The target is a GNAT family N-acetyltransferase from Pseudomonadota.

Target sequence: MPPVSVRSYHQDDHDALVALYALAFPDDSPWNAPRRMITDKIAAQPDGLLVGLDDDGTLIASVKAGYDGHRGWINSLAVHPHHRGKGHGKVMMDHALALLNNMGAVKVNLQIRGGNTSLKKYYESLGFEEEPRISMGILTEKGRATIKE

Starting minibinder sequence: GEELRKEFKRIIRKFKKIALKNPGVIGKVEQKMSNGDTLTLNIKTRFVFVRDSKGRLLEIINLKTVTDKRIDFIFSDGSRVLKKRKLADLLKQQ

Co-folded model of the target and the binder:
Amino acid sequence: MPPVSVRSYHQDDHDALVALYALAFPDDSPWNAPRRMITDKIAAQPDGLLVGLDDDGTLIASVKAGYDGHRGWINSLAVHPHHRGKGHGKVMMDHALALLNNMGAVKVNLQIRGGNTSLKKYYESLGFEEEPRISMGILTEKGRATIKE
Amino acid sequence: GEELRKEFKRIIRKFKKIALKNPGVIGKVEQKMSNGDTLTLNIKTRFVFVRDSKGRLLEIINLKTVTDKRIDFIFSDGSRVLKKRKLADLLKQQ
Repeated sequence: MPPVSVRSYHQDDHDALVALYALAFPDDSPWNAPRRMITDKIAAQPDGLLVGLDDDGTLIASVKAGYDGHRGWINSLAVHPHHRGKGHGKVMMDHALALLNNMGAVKVNLQIRGGNTSLKKYYESLGFEEEPRISMGILTEKGRATIKE
Repeated sequence: GEELRKEFKRIIRKFKKIALKNPGVIGKVEQKMSNGDTLTLNIKTRFVFVRDSKGRLLEIINLKTVTDKRIDFIFSDGSRVLKKRKLADLLKQQ
């Protein structure tokens, strides 16, 4: 297994992480959405934006870990397409879970779009269990202003 | 450099012994390095959190899988040098 060094995001990682997010999440506008995702996470919980580096120092993976005082949360697990299938996602997840445990989280949740059976099976292989819950959301004034209805 | 890497490896070996001798114990052990970095062992999980003097998280290490080769990568000039070269290469191309 190739070595992967896991650490928190540094400002110098910005362009590489934007590029990774564009590759991993192609449905979003890579110019605007990735930069906001990074900036907002760093402002909120900088330790929780984790990056994975190969032994050449290339950024090949990332995951967002968050603790809200009640639950830990995993968001935006990304592995560079050319580095998939090599266990890097599990390494990133193990480190994120260890971080959240160290912060005091007793349970960690994530969300999957409905119907994504392959992603569900992937997270089940990592030890997650489906919880039958209804997910409810509402936009804030800031969110409504950003959408510009 | 090389002295910090040796110091880091000594601390990791110490932490491995502590974790082996105290299975299941809830607790943390902290060791400060000569450069101001701090290593914190979570005894129960066997993970080590490396922070600089400003408290920034640098590395998260799983003691159950870590090797000397992995430690060398953590301190590798390649990771830091590649990051510097990557920035410089991007600026030259633009």

All structures and binding effects described here are computed, not measured.

## Leu58Glu

Binder Leu58, on strand 4, only grazes target Arg7 and Ser8. With glutamate in its place, predicted binding is about the same. The pose shifts, and Glu58 brushes target Val6, Arg7 and His10 without forming a salt bridge. Neither side chain engages firmly, which may explain the tolerance. The change is not kept.

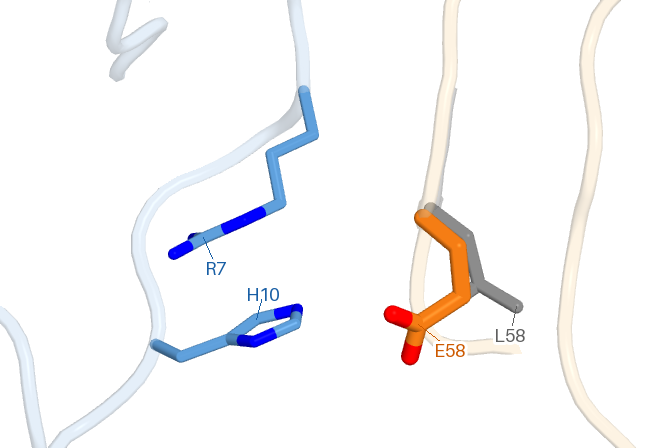
Leu58Glu beside target Arg7 and His10, with the old side chain gray, the new one orange and target residues blue. Throughout, dashed lines are the polar contacts of just the one model drawn; the discussion ignores those that don't recur across predictions.

## Phe49Ile

Phe49, on binder strand 3, packs against Ala98, Leu99 and Asn102 of a target helix. Replacing it with the smaller isoleucine is predicted to be harmless, though no improvement, so the parent sequence stays.

In the shifted pose, Ile49 reaches only Asn102. Binder Arg51 replaces Lys28 as that residue's hydrogen-bond partner. Binder Leu57 now packs on target Leu99 and moves its backbone hydrogen bond from target Ser8 to Asp47, while binder Ile60 loses its backbone pairing with target Val6. The gains and losses seem to balance.

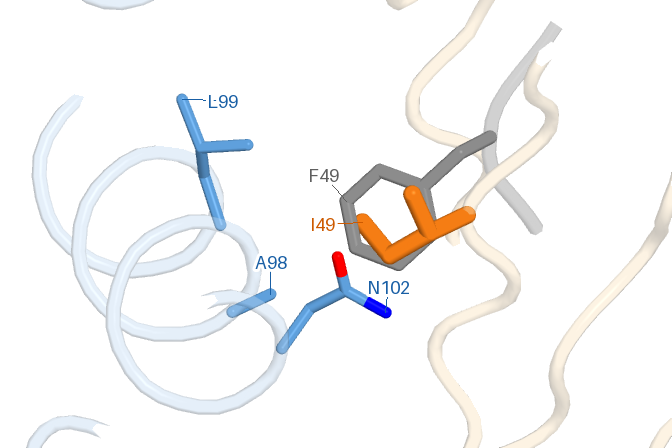
Phe49Ile with target Ala98, Leu99 and Asn102.

## Asn62Ser

This variant shortens Asn62, a residue on binder strand 4 in marginal contact with target His95. Predicted binding is much weaker, and the change is dropped. The variant has no reliable placement on the target. So light a contact does not explain the loss, although asparagine may help shape the binder locally.

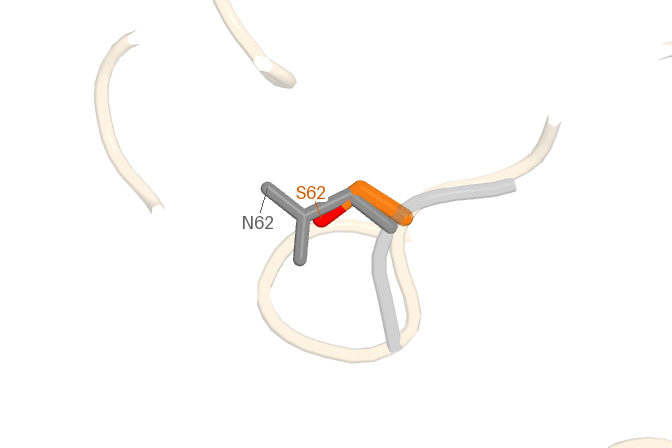
Asn62Ser laid onto the parent's pose, with no target residue near enough to draw.

## Glu59Tyr

Glu59, on binder strand 4, lies lightly against the target strand at Ser5, Val6 and Arg7. With tyrosine here, predicted affinity falls sharply, and the parent sequence is retained. No dependable model of the complex emerges. A bulky, rigid ring may be hard to accommodate where the binder and target strands meet.

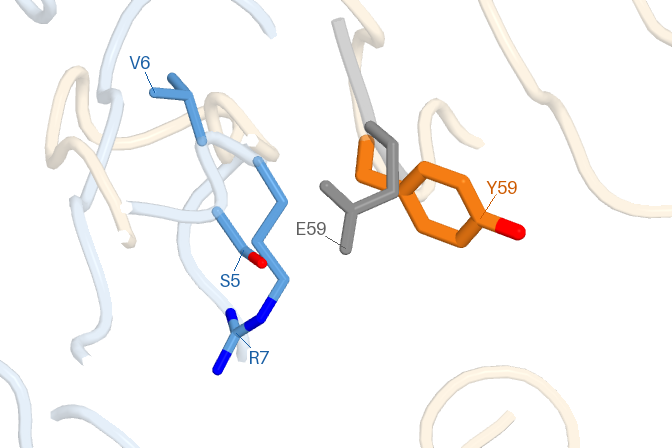
Glu59Tyr laid onto the parent's pose, with target Ser5, Val6 and Arg7.

## Arg70Gln

Arg70, on binder helix 2, makes only glancing contact with Val4 near the target's N-terminus. Changing it to glutamine is predicted to be helpful, and this variant becomes the parent sequence.

Gln70 packs on target Pro3 and hydrogen-bonds to the Val4 backbone. The pose also shifts: binder Lys69 gains a salt bridge with target Asp55, and binder Phe73 packs on target Leu53. The shorter, neutral amide probably suits the exposed backbone and lets the helix settle against the target.

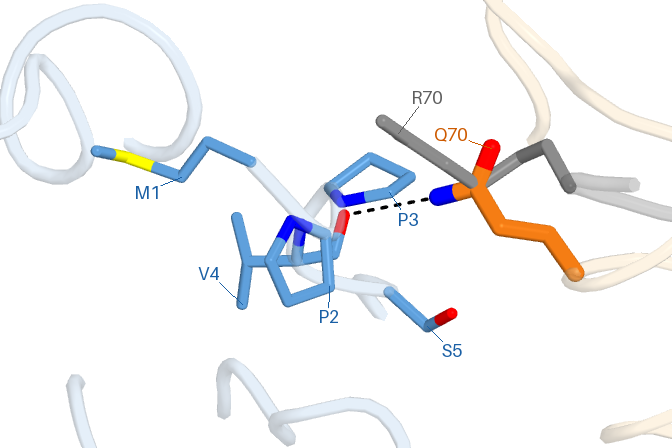
Arg70Gln with target Met1, Pro2, Pro3, Val4 and Ser5.

## Ile60Tyr

Ile60, on binder strand 4, pairs its backbone with that of target Val6 and packs its side chain against target Leu50, His95 and Leu99. Tyrosine makes predicted binding far weaker and is not adopted. The variant cannot be positioned with confidence. This largely hydrophobic site probably fits a compact, branched side chain much better than a long ring with a polar tip.

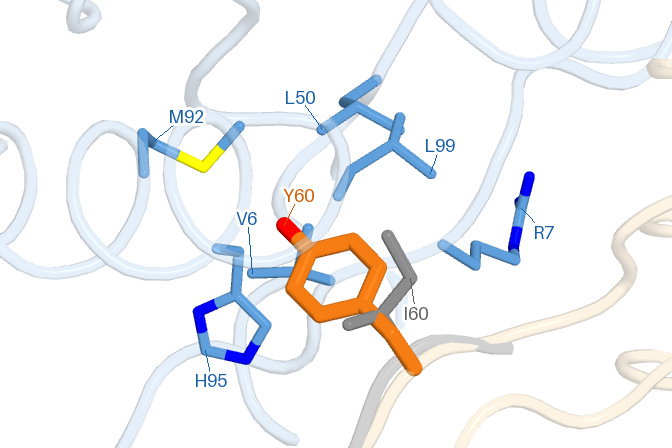
Ile60Tyr laid onto the parent's pose, with target Val6, Arg7, Leu50, Met92, His95 and Leu99.

## Phe47Pro

The ring of binder Phe47, on strand 3, rests on the target helix at Asp94, His95 and Ala98. Proline in this position is predicted to be very harmful, so phenylalanine stays. The model yields no trustworthy pose. Proline both removes the aromatic surface and lacks the backbone NH used in strand pairing, so lost packing, a distorted sheet or both could be responsible.

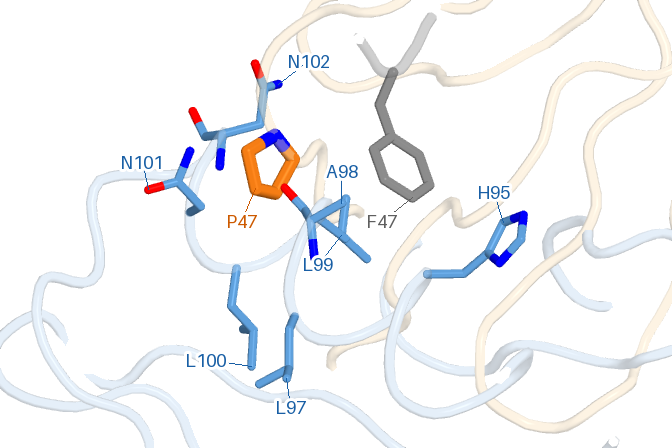
Phe47Pro laid onto the parent's pose, with target His95 and Leu97 through Asn102.

## Lys86Arg

Lys86 sits on binder helix 2 and has no lasting contact with the target. Predicted affinity rises when it becomes arginine, and the change joins Gln70 in the parent sequence. Arg86 keeps the positive charge and likewise holds no contact, so the modelled interface does not account for the gain.

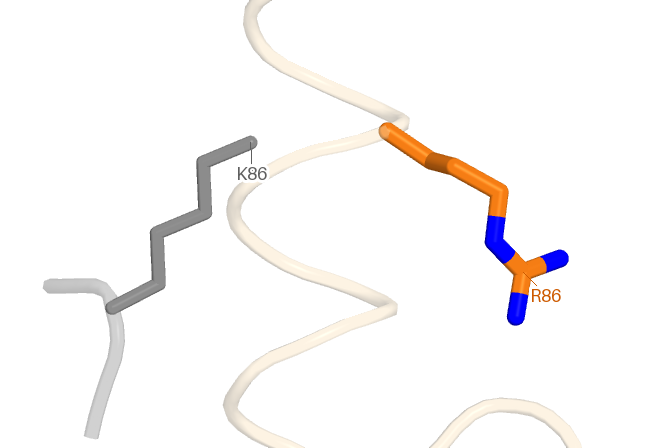
Lys86Arg with the parent binder laid onto the new pose and no target residue near enough to draw.

## Gly1Met

Gly1, the binder's N-terminal residue, has no stable contact with the target. Methionine leaves predicted affinity essentially unchanged and is not carried forward. Met1 makes no stable contact either, as is plausible for a loose chain end. Elsewhere, binder Ile60 loses a backbone hydrogen bond to target His95, and binder Arg80 no longer lies close to the like charge of target Arg7.

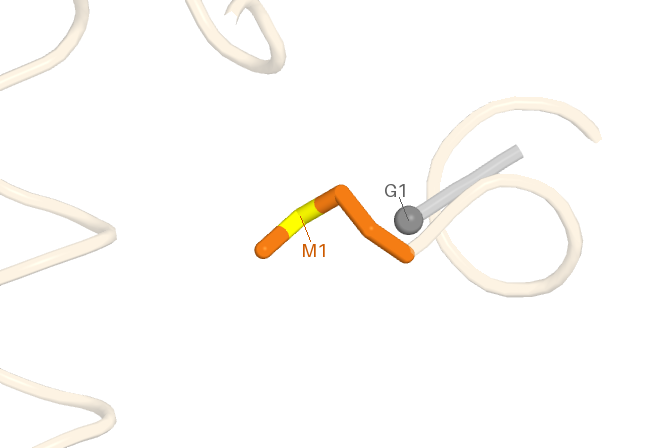
Gly1Met, with no target residue near enough to draw.

## Arg85Tyr

Arg85, on binder helix 2, does not consistently touch the target in this parent sequence. With tyrosine, predicted binding is much weaker, and the variant is set aside.

Tyr85 finds no steady partner either, but the pose moves. Binder Phe73 gains packing on target Asp55, while binder Arg56 loses its hydrogen bond to the backbone of target Tyr9. The harm may be indirect, through the binder's placement or the loss of positive charge near an acidic target surface.

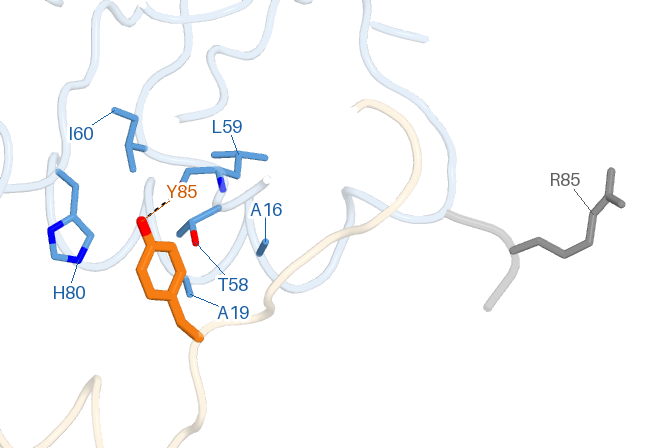
Arg85Tyr with the parent binder laid onto the new pose, showing target Ala16, Ala19, Thr58, Leu59, Ile60 and His80.

## Lys83Met

In the starting design, Lys83 on binder helix 2 forms a salt bridge with target Asp13 and lies near target Arg7, but in the current parent sequence it has no persistent contact. Predicted affinity falls with methionine, so lysine remains. Met83 also makes no persistent contact. Direct interactions therefore offer no explanation, though longer-range attraction to the target's aspartates could matter.

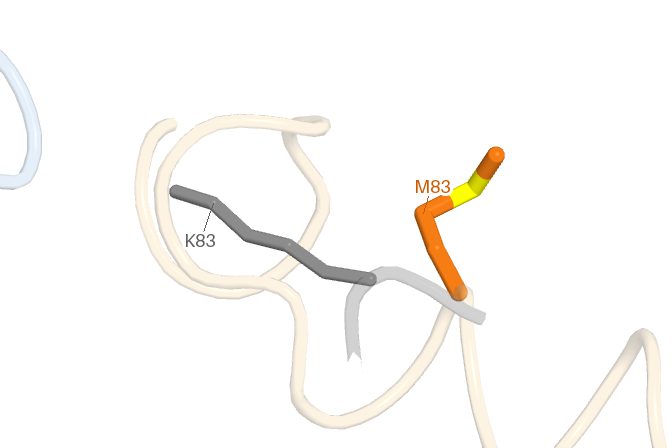
Lys83Met with the parent binder laid onto the new pose and no target residue near enough to draw.

## Ile60Met

Binder Ile60 packs on target Leu50, His95 and Leu99, with backbone hydrogen bonds to target Val6 and His95. Methionine, another hydrophobic residue, is predicted to be strongly harmful and is not kept.

Met60 preserves all these contacts, although binder Leu57 loses its packing on target Leu99 and binder Arg80 moves away from target Arg7. Taken with the tyrosine variant, this suggests that shape matters as well as hydrophobicity. Beta-branched isoleucine favors a strand conformation and may fill the site more snugly than a flexible, unbranched chain.

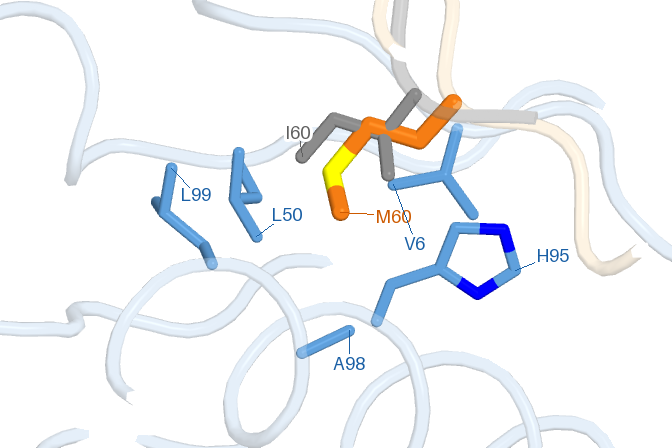
Ile60Met with target Val6, Leu50, His95, Ala98 and Leu99.

## Glu59Gln

Binder Glu59 only skims target Val6 and Arg7, and glutamine keeps its size while removing its charge. Predicted binding is much stronger, making this variant the new parent sequence.

Gln59 packs on target Arg7, which also gains a salt bridge from binder Asp77 and packing from binder Val81. Binder Leu58 now pairs its backbone with target Ser8, though the hydrogen bond from binder Arg56 to target Tyr9 is lost. Removing an acid beside an arginine might seem costly, but Glu59 had no salt bridge to lose. A neutral side chain, slimmer than tyrosine, may free Arg7 to meet Asp77 and let the strands pair further.

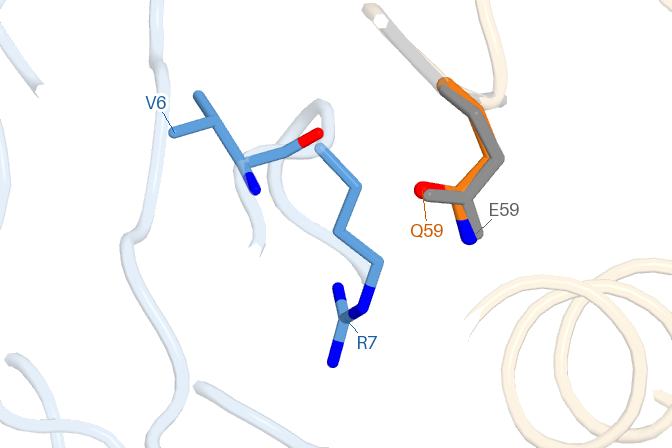
Glu59Gln with target Val6 and Arg7.

## Arg85Tyr with Gln59 present

In this parent sequence, binder Arg85 hydrogen-bonds to target Ser8. Changing it to tyrosine makes predicted affinity fall steeply, and arginine is retained.

Tyr85 has no steady contact, and the pose shifts. Binder Gln59 gains a hydrogen bond to the backbone of target Val6, but binder Leu58 unpairs from target Ser8, and the salt bridges from binder Asp77 and Arg80 to target Arg7 and Asp12, respectively, are lost. Tyrosine was also unfavorable before Arg85 reached Ser8, so a broader effect on placement or charge is likely.

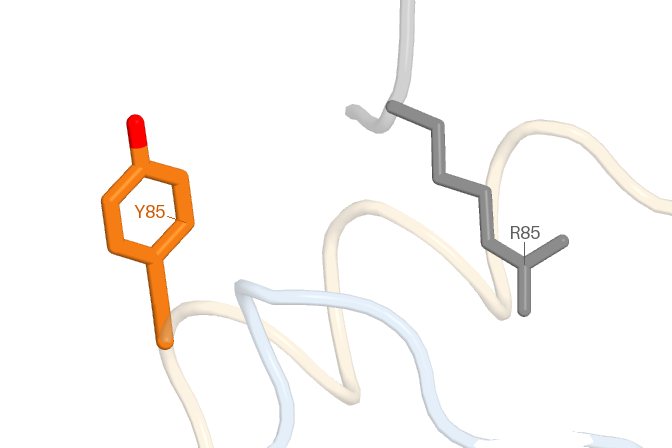
Arg85Tyr with the parent binder laid onto the new pose and no target residue near enough to draw.

## Lys69Glu

Lys69, on binder helix 2, forms a salt bridge with Asp55 in a target loop. Reversing its charge is predicted to be harmful, so the parent sequence stands. Glu69 has no lasting target contact. The likely cause is the lost salt bridge, perhaps compounded by repulsion from this acidic loop.

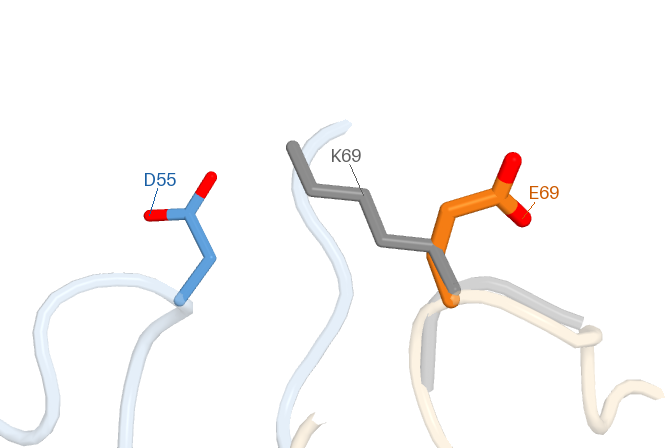
Lys69Glu with target Asp55.

## Lys28Arg

Lys28, on binder strand 1, donates a hydrogen bond to target Asn102. With arginine, predicted binding holds about level, and the change is not taken up. Arg28 merely grazes Asn102, suggesting that the hydrogen bond contributes little. The Phe49Ile variant also lost it without a net predicted cost.

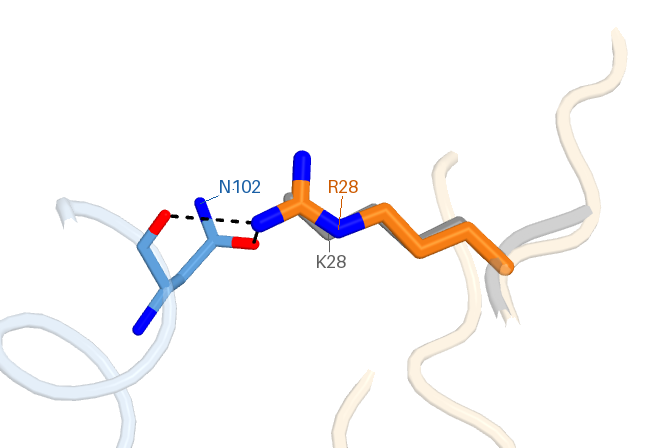
Lys28Arg with target Asn102.

## What the predictions favor

The best design carries Glu59Gln/Arg70Gln/Lys86Arg. Its interface is modelled with confidence, and its predicted binding is much stronger than that of the starting design.

Final sequence: GEELRKEFKRIIRKFKKIALKNPGVIGKVEQKMSNGDTLTLNIKTRFVFVRDSKGRLLQIINLKTVTDKQIDFIFSDGSRVLKKRRLADLLKQQ

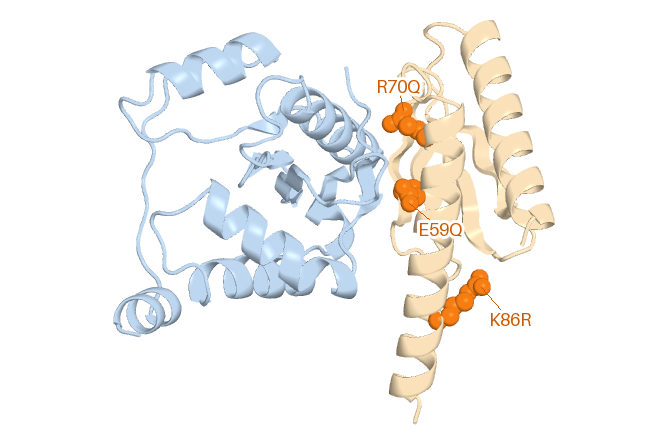
The final complex, with the target pale blue, the binder pale orange and the changed side chains as orange spheres.

The predictions favor a binder strand that pairs with target Val6 and Ser8, here through the backbones of Ile60 and Leu58. Binder position 60 does best with compact, branched isoleucine against target Leu50, His95 and Leu99, and tolerates neither methionine nor tyrosine. Binder Phe47 and Phe49 cover the neighboring target helix, with room for a smaller hydrophobic residue at 49.

Neutral glutamine is favored at binder position 59, against target Arg7, and at 70, against target Pro3 and the Val4 backbone. Around these, opposite charges pair up: binder Lys69 with target Asp55, binder Asp77 with target Arg7, binder Arg51 with target Asp47, and binder Arg80 and Lys84 with target Asp12. Only the first pair is tested directly, and it argues against an acid at 69.

The predictions also favor keeping binder Asn62, Lys83, Arg85 and Arg86, although contacts explain these preferences poorly. They disfavor proline at binder position 47 and tyrosine at 59 or 85, while positions 1, 28 and 58 accept the changes tried with little predicted effect.